Mutating a nanobody against a RelE/ParE family toxin

The target is a bacterial RelE/ParE family toxin from a type II toxin-antitoxin system.

Target sequence: MPSSFRMSAKAVEDLKLIGLFMLQRWGRDQRNTYLHKLDESFHLLSEQPFSGAVCDDIRRGYRVYHVGRHLIFYRLVASRVEIIRILHERMNVEGQMGDSKGR

Starting nanobody, numbered sequentially: QVQLQESGGGLVQAGGSLRLSCAASERISNNGRIGWFRQAPGREREFLAQILWAIGLPYYAESVKDRTTISRDNAKNTVYLEMNNLNADDTGIYFCAAGYGGSRPSAEDYDYWGQGTQVTVSS

Structure prediction before any mutation:
């Protein structure tokens, strides 16, 4: 089986909203180009899961990978990558993810 | 285990169009991908297009992207392939396939296959 990743329900919702925003603002071709960039990053993380920086101060065990204008938050579960959230780089990450206590 | 059923094949004239459907027996996963492939006699399966189910994100083989559209209908659990300006080289068996997670546009990355539908282009 090839490498794989899983998306949480919230990450799927994040991706749908990003797609809608891109479609409304710049049209279908730009939406698809950008979403492909995100999808390529998901594949990269599934193959090289340590590519993102550790961000335990947000959530223990999470890593973050920056692509375009977004941050991909993910973790390893039984050696499989789970994409948790896809948040815009200017969003209040703690508000979107909940409190971080710094660990 | 998902079962896939292609339909819409048959005889078409050169210069014409095809519109194929691929119905899945159960809900396609949010991480699922559906691909369309074809196989001419004596050749390996050729990737044509794939769609990421959750958001309808299409991806096309370079050789056919100018005349091909893949789409999905979430409510009907169905994926469609349209291809225009057909020629004799488009003759073959067309397959849909279901992948999971990080399936690449390659037949070996797809787990479940339909039985195929024959498309024959008269020259």
């Amino acid at each position: 089986m090839p490498s794989s990743f899983r998306m949480s329900a919230k990450a799927v919702e994040d991706l749908k909203l990003i797609g809608l925003f891109m479609l409304q603002r710049w049209g279908r071709d730009q939406r698809n180009t950008y979403l492909h960039k995100l999808d390529e990053s998901f594949h990269l993380l599934s193959e090289q899961p340590f590519s993102g920086a550790v961000c335990d101060d947000i959530r223990r065990g999470y890593r973050v990978y920056h692509v375009g204008r977004h941050l991909i938050f993910y973790r390893l579960v039984a050696s499989r990558v789970e994409i948790i959230r896809i948040l815009h780089e200017r969003m209040n990450v703690e508000g979107q993810m909940g409190d971080s206590k710094g660990r | 285990q998902v079962q896939l059923q292609e339909s819409g094949g048959g005889l078409v004239q050169a210069g014409g169009s095809l519109r194929l459907s691929c119905a899945a027996s159960e809900r396609i996963s949010n991480n699922g991908r559906i691909g369309w492939f074809r196989q001419a006699p004596g050749r390996e399966r050729e990737f044509l297009a794939q769609i990421l189910w959750a958001i309808g994100l299409p991806y096309y083989a370079e050789s056919v992207k100018d005349r091909t559209t893949i789409s999905r209908d979430n409510a009907k659990n169905t994926v469609y392939l349209e291809m225009n300006n057909l020629n004799a080289d488009d003759t073959g068996i067309y397959f849909c396939a279901a992948g999971y997670g990080g399936s690449r546009p390659s037949a070996e990355d797809y787990d479940y296959w339909g039985q195929g539908t024959q498309v024959t282009v008269s020259s």

All structures and effects described here come from computation, not from experiment.

1. Problem: Is mutating the nanobody's Ile55 to Val, Leu57 to Gly and Gly102 to Leu predicted to strengthen or weaken binding? Solution: It is predicted to weaken it greatly, so the starting nanobody remains the template, our best design so far. In its CDR2 loop, Ile55 rests against target Leu15 and Lys16, and Leu57 against target Asn32, Leu35 and His36. Shortening both may cost hydrophobic contact, while leucine in CDR3 may crowd target His43, but no reliable complex emerges to check this.

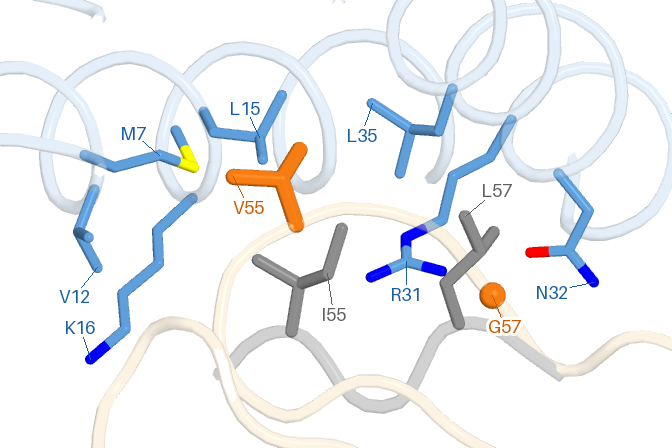
Ile55 to Val and Leu57 to Gly overlaid on the template's pose, with old side chains gray, new ones orange and target residues, including Leu15 and Leu35, blue. Dashes in these pictures mark polar contacts in a single prediction; the description keeps to bonds found in a majority of the models.

2. Problem: What do Gly102 to Val, Ser103 to Gln and Arg104 to Asn mean for target engagement? Solution: Much weaker engagement is predicted. In the template, this CDR3 stretch lies along target His43, and Arg104 forms a salt bridge with target Glu47. The mutant cannot be placed with confidence, but neutral asparagine could not preserve that charge pairing.

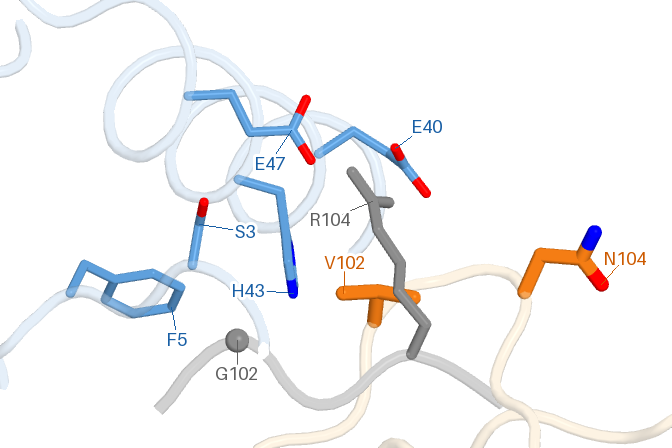
Gly102 to Val and Arg104 to Asn on the template's pose, near target His43 and Glu47.

3. Problem: How does Arg33 to Lys change binding? Solution: It sharply erodes predicted binding. Arg33 in CDR1 makes a salt bridge with target Asp39, and with lysine the model finds no convincing arrangement. Since the charge is unchanged, arginine's longer reach or its forked, hydrogen-bonding tip probably matters.

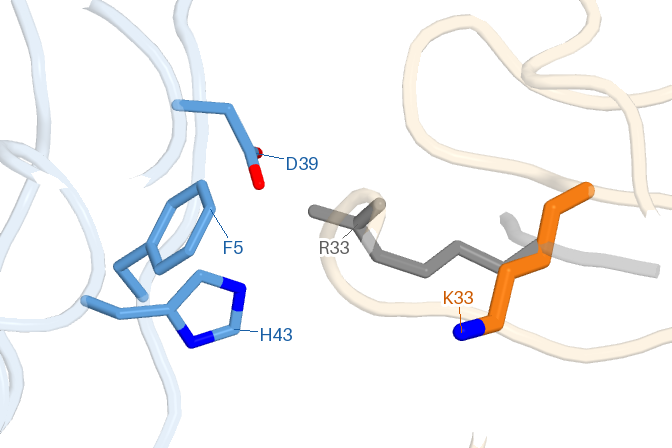
Arg33 to Lys with target Phe5, Asp39 and His43.

4. Problem: In the model, do Ile55 to Leu, Leu57 to Arg and Pro58 to Gln tighten or loosen the complex? Solution: They loosen it. The backbones of template Ile55 and Pro58 hydrogen-bond to target Arg31 and His36, respectively. The new geometry is uncertain, but losing proline may relax CDR2, and arginine may sit poorly against the nonpolar target Leu35.

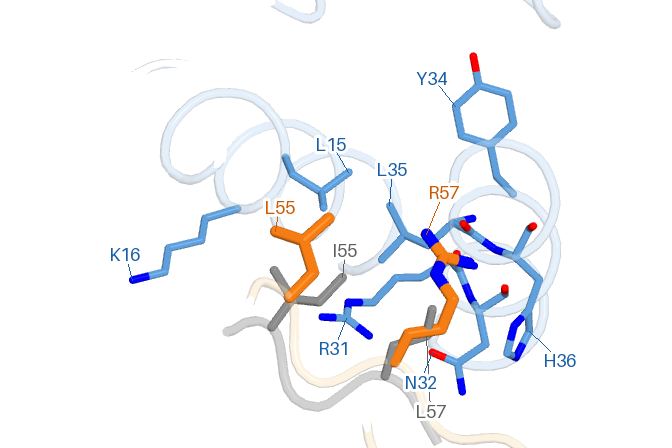
Ile55 to Leu and Leu57 to Arg on the template's pose, near target Leu15, Arg31 and Leu35.

5. Problem: How does Gly56 to Glu fare compared with the template? Solution: It fares far better in the prediction and becomes the template. Both old and new residues only graze target Arg31, so the contacts do not explain the gain. Glutamate might restrain CDR2 or offer a distant attraction to that arginine.

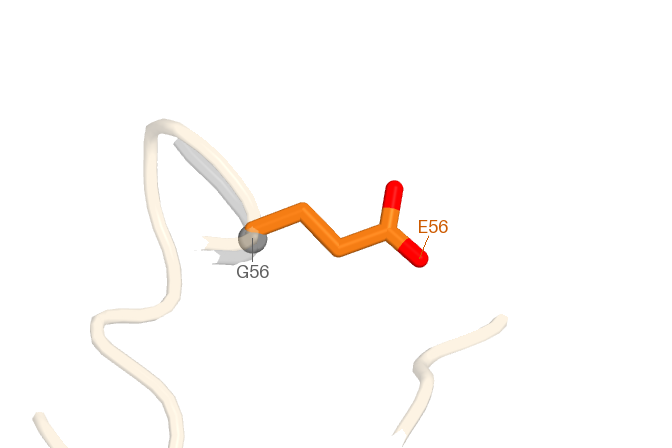
Gly56 to Glu, with no target residue close enough to draw.

6. Problem: With Asn31 to Val, Pro58 to Gly, Tyr59 to Lys and Asp111 to Ser, does predicted binding drop? Solution: Yes, steeply, leaving no trustworthy pose. Template Asn31 hydrogen-bonds to the backbone of target Met7, and Tyr59 to target His36 and Asp39. Pro58 leans on target Asn32, while Asp111 has no lasting contact. Valine's side chain cannot hydrogen-bond and glycine adds flexibility, but no single mutation can be blamed.

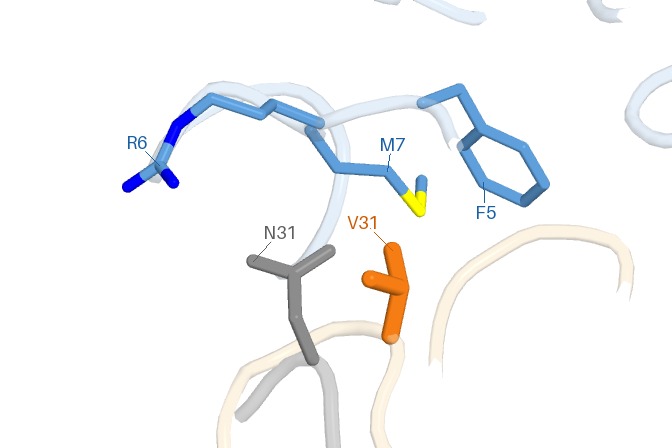
Asn31 to Val with target Phe5, Arg6 and Met7.

7. Problem: Is Arg104 to Asp predicted to strengthen or weaken binding? Solution: It is predicted to weaken it severely. The salt bridge with target Glu47 gives way to two neighboring negative charges, whose repulsion likely contributes. Nanobody Asn31 also loses its bond to target Met7. New hydrogen bonds, from Asp104 to target His43 and between the backbones of Gly102 and target Phe5, do not compensate.

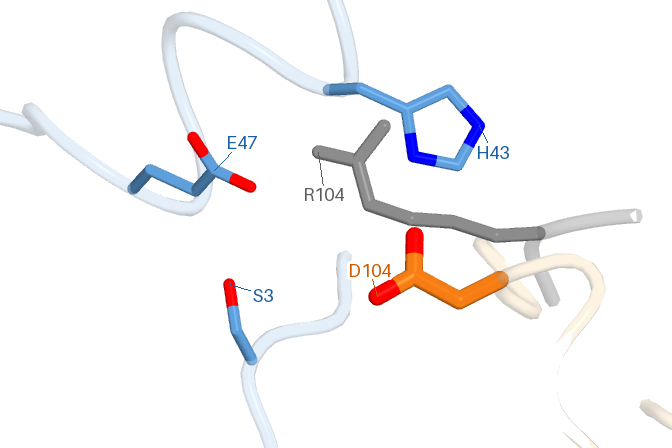
Arg104 to Asp with target Ser3, His43 and Glu47.

8. Problem: What is the consequence of Arg33 to Lys, Pro58 to Leu and Arg104 to Glu? Solution: Far weaker engagement is expected, with no dependable structure. The template's arginines pair with target Asp39 and Glu47, and its proline touches target Asn32. Lys33 is already costly alone and Glu104 echoes the previous charge reversal, so this says little about leucine.

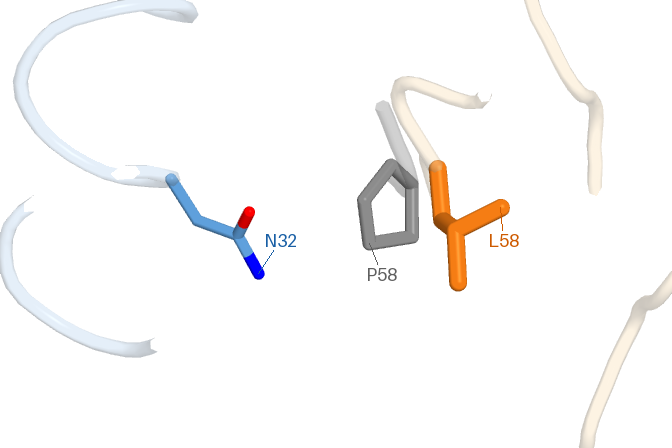
Pro58 to Leu beside target Asn32.

9. Problem: How do Tyr100 to Arg, Gly102 to Ser and Pro105 to Ser change binding? Solution: They boost predicted binding, and all three enter the template. Where Gly102 only brushes the target, Ser102 settles against its Ser4 and Phe5, and nanobody Arg104 gains a hydrogen bond to target His43. Positions 100 and 105 have no steady contact before or after. CDR3 may fit more snugly, though the credit belongs to the set.

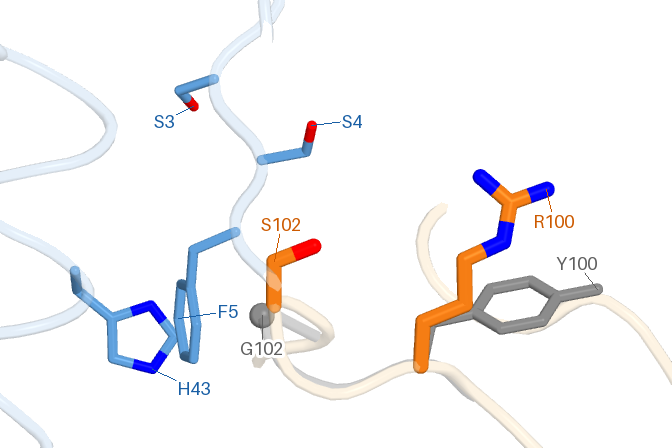
Gly102 to Ser and Tyr100 to Arg with target Ser4, Phe5 and His43.

10. Problem: Do Asn31 to Trp, Glu56 to Asp and Leu57 to Thr tighten or loosen the modelled complex? Solution: They loosen it greatly. Trp31 trades a hydrogen bond for a hydrophobic patch of target Phe5, Met7, Val12, Leu15 and Phe42, and Asp56 pairs with target Arg28. However, Thr57 only skims the helix that leucine covers, and nanobody Pro58, Tyr59 and Arg104 lose hydrogen bonds to target His36, Asp39 and His43. The losses apparently outweigh the gains.

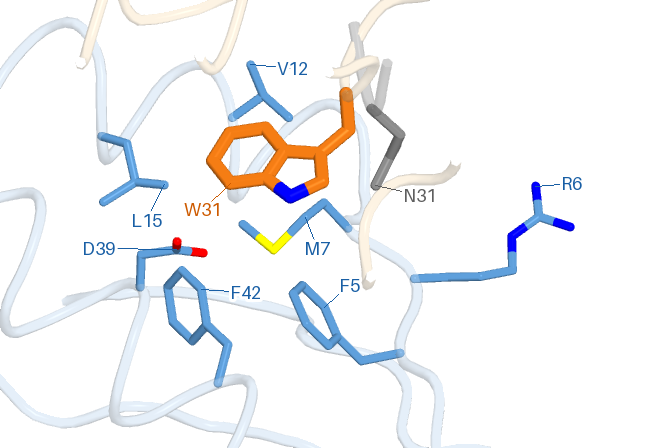
Asn31 to Trp among target Phe5, Met7, Val12, Leu15 and Phe42.

11. Problem: How does a design with Ile28 to Leu, Trp53 to Val, Gly99 to Lys and Asp109 to Gly fare? Solution: It fares better in the model and becomes the template. None of these positions consistently touches the target in either version, so the effect is probably indirect. In CDR1, Asn30 takes over the bond to target Met7's backbone, and Asn31 switches to that of target Phe5. Nanobody Ile55 gives up its contact with target Lys16.

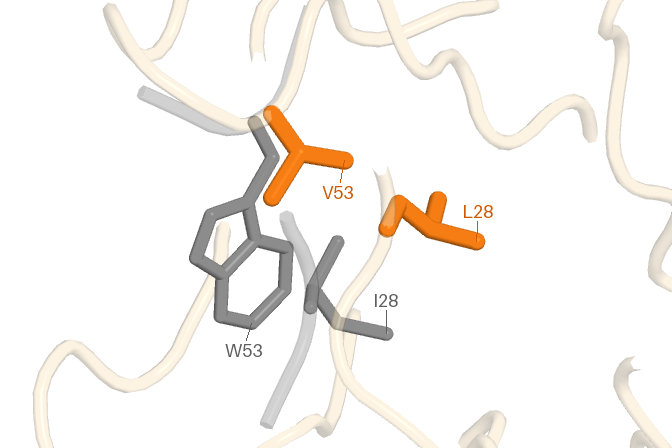
Ile28 to Leu and Trp53 to Val, with no target residue near enough to show.

12. Problem: Does predicted binding drop with Leu52 to Ser, Leu57 to Tyr and Arg104 to Thr? Solution: Yes, it drops heavily, and the nanobody's placement becomes unclear. Serine may forfeit Leu52's hydrophobic contact with target Met7, tyrosine may be too bulky beside target Leu35, and threonine cannot form the salt bridge with target Glu47.

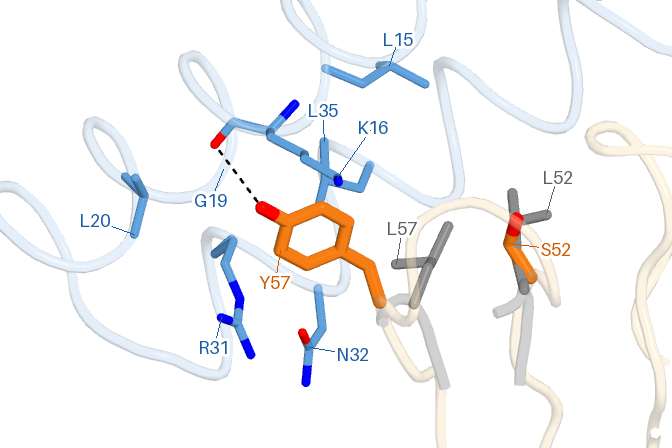
Leu57 to Tyr and Leu52 to Ser with target Leu15, Arg31, Asn32 and Leu35.

13. Problem: Are Leu52 to Ile, Arg100 to Lys and Arg104 to Tyr predicted to strengthen or weaken binding? Solution: They are predicted to weaken it. Tyr104 keeps neither of arginine's contacts, with target His43 and Glu47, and Ile52 leaves target Met7 to graze target Asp39. Position 100 still has no steady partner. Nanobody Ser102 also comes off target Ser4, suggesting that CDR3 loses its hold.

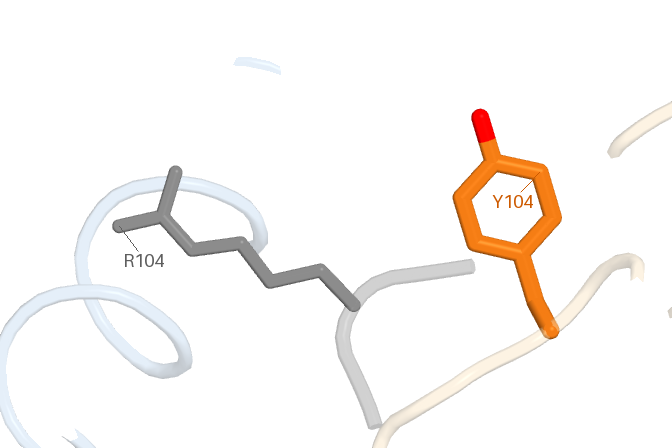
Arg104 to Tyr, with the template laid onto the new pose and no target residue close enough to draw.

14. Problem: What happens to engagement with Asn31 to Tyr, Leu52 to Ile, Ala54 to Tyr and Ser103 to Ala? Solution: It is predicted to be much weaker. Whereas Ala54 touches target Val12, Tyr54 reaches the hydrophobic patch and hydrogen-bonds to target Asp39. Ile52 shifts from target Met7 to His36, and position 103 still grazes target His43. Meanwhile Tyr31 loses asparagine's bonds to target Ser4 and Phe5, and nanobody Asn30 leaves target Met7 and Val12. Added bulk may be displacing CDR1.

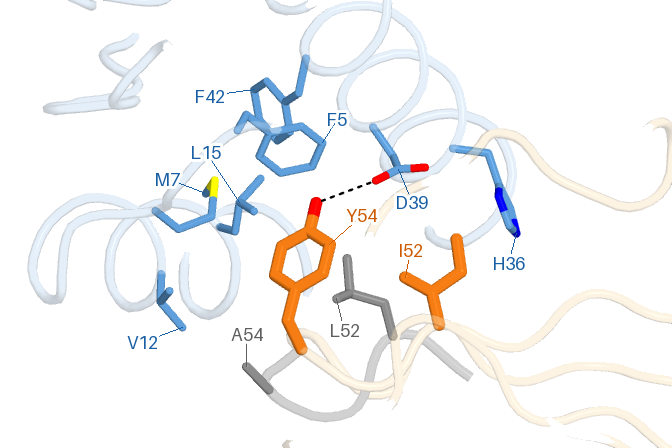
Ala54 to Tyr and Leu52 to Ile with target Phe5, Met7, His36, Asp39 and Phe42.

15. Problem: How do Asn31 to His, Leu57 to Arg, Ser102 to His and Arg104 to Tyr change binding? Solution: They badly erode computed binding, and no credible complex results. The template residues meet the target at Ser4 and Phe5, around Leu35, and at His43 and Glu47. Disturbing all these sites together probably leaves too little to anchor the nanobody.

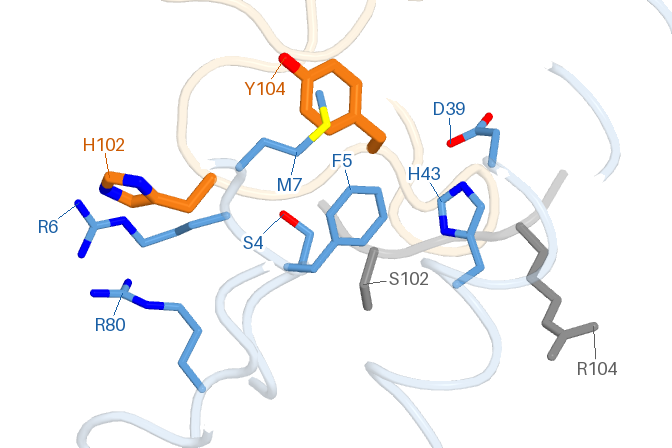
Ser102 to His and Arg104 to Tyr on the template's pose, near target Ser4, Phe5 and His43.

16. Problem: In the model, does Ala54 to Val tighten or loosen the complex? Solution: Neither; it is about the same, so the template keeps alanine. Both small hydrophobic residues rest on target Val12. Nanobody Leu52 loses contact with target Met7, while framework Arg72 no longer sits near the like-charged target Lys16, and these changes may cancel.

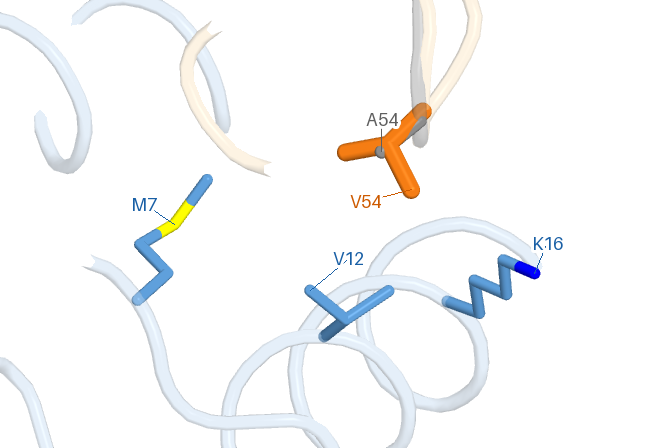
Ala54 to Val with target Met7, Val12 and Lys16.

17. Problem: How does a design with Arg33 to His, Leu57 to Ile, Pro58 to Val and Arg104 to Lys compare with the template? Solution: It fares far worse in the prediction, with no well-defined pose. Both arginines that pair with target Asp39 and Glu47 become shorter residues, and isoleucine and valine, which branch near the backbone, may fit poorly around target Asn32 and His36. Their separate effects are unknown.

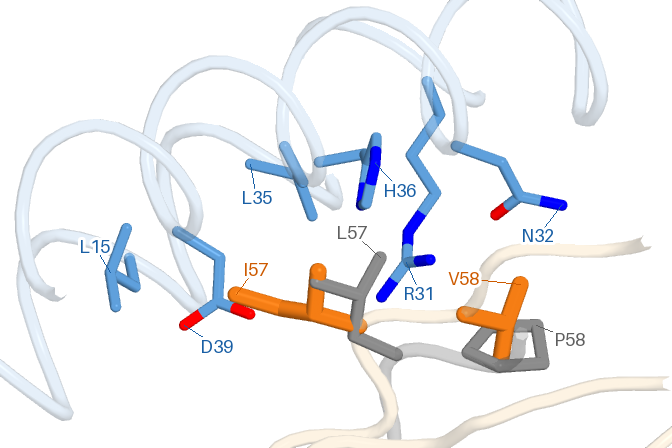
Leu57 to Ile and Pro58 to Val with target Asn32, Leu35 and His36.

18. Problem: Does predicted binding drop with Ser102 to Ala? Solution: No, it holds roughly steady, and the template keeps serine. Alanine rests on target Phe5 instead of Ser4 and makes a backbone hydrogen bond to target His43, which nanobody Arg104 stops leaning on. The serine hydroxyl therefore seems dispensable.

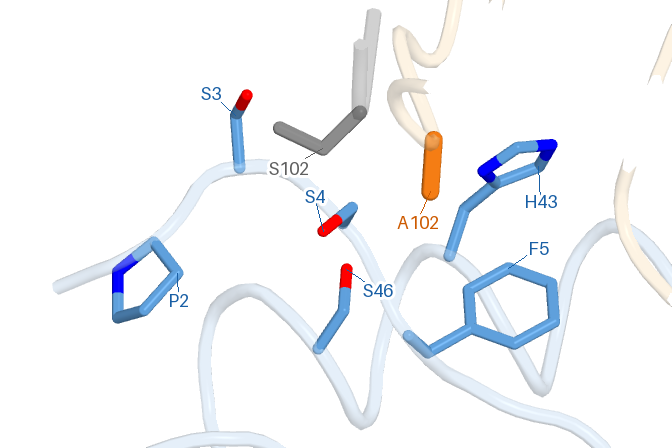
Ser102 to Ala with target Ser4, Phe5 and His43.

The best design overall is design 11, predicted to bind far better than the start. It carries Ile28 to Leu, Trp53 to Val, Gly56 to Glu, Gly99 to Lys, Tyr100 to Arg, Gly102 to Ser, Pro105 to Ser and Asp109 to Gly.

Final sequence: QVQLQESGGGLVQAGGSLRLSCAASERLSNNGRIGWFRQAPGREREFLAQILVAIELPYYAESVKDRTTISRDNAKNTVYLEMNNLNADDTGIYFCAAKRGSSRSSAEGYDYWGQGTQVTVSS

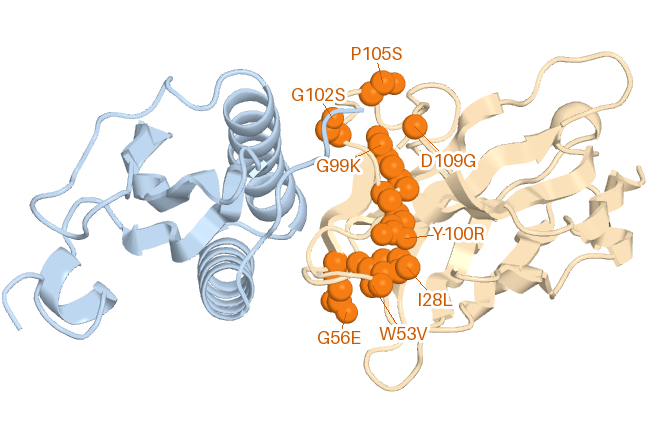
The final complex, with the target pale blue, the nanobody pale orange and mutated side chains as orange spheres.

So what does this target want? The predictions favor arginines at nanobody positions 33 and 104, facing target Asp39 and Glu47. In CDR2 they favor glutamate over glycine at 56, modest hydrophobic residues at 52, 54 and 55 against target Met7, Val12 and Leu15, and Leu57, Pro58 and Tyr59 along the helix bearing target His36. The target's N-terminal loop suits hydrogen-bonding asparagines at nanobody positions 30 and 31 and a small residue at 102.

The predictions argue most directly against lysine at 33 and aspartate at 104. Combined mutations also caution against replacing Leu57 or Pro58, and against large aromatics at 31 or 54, which reach the hydrophobic patch only in designs that lose established hydrogen bonds.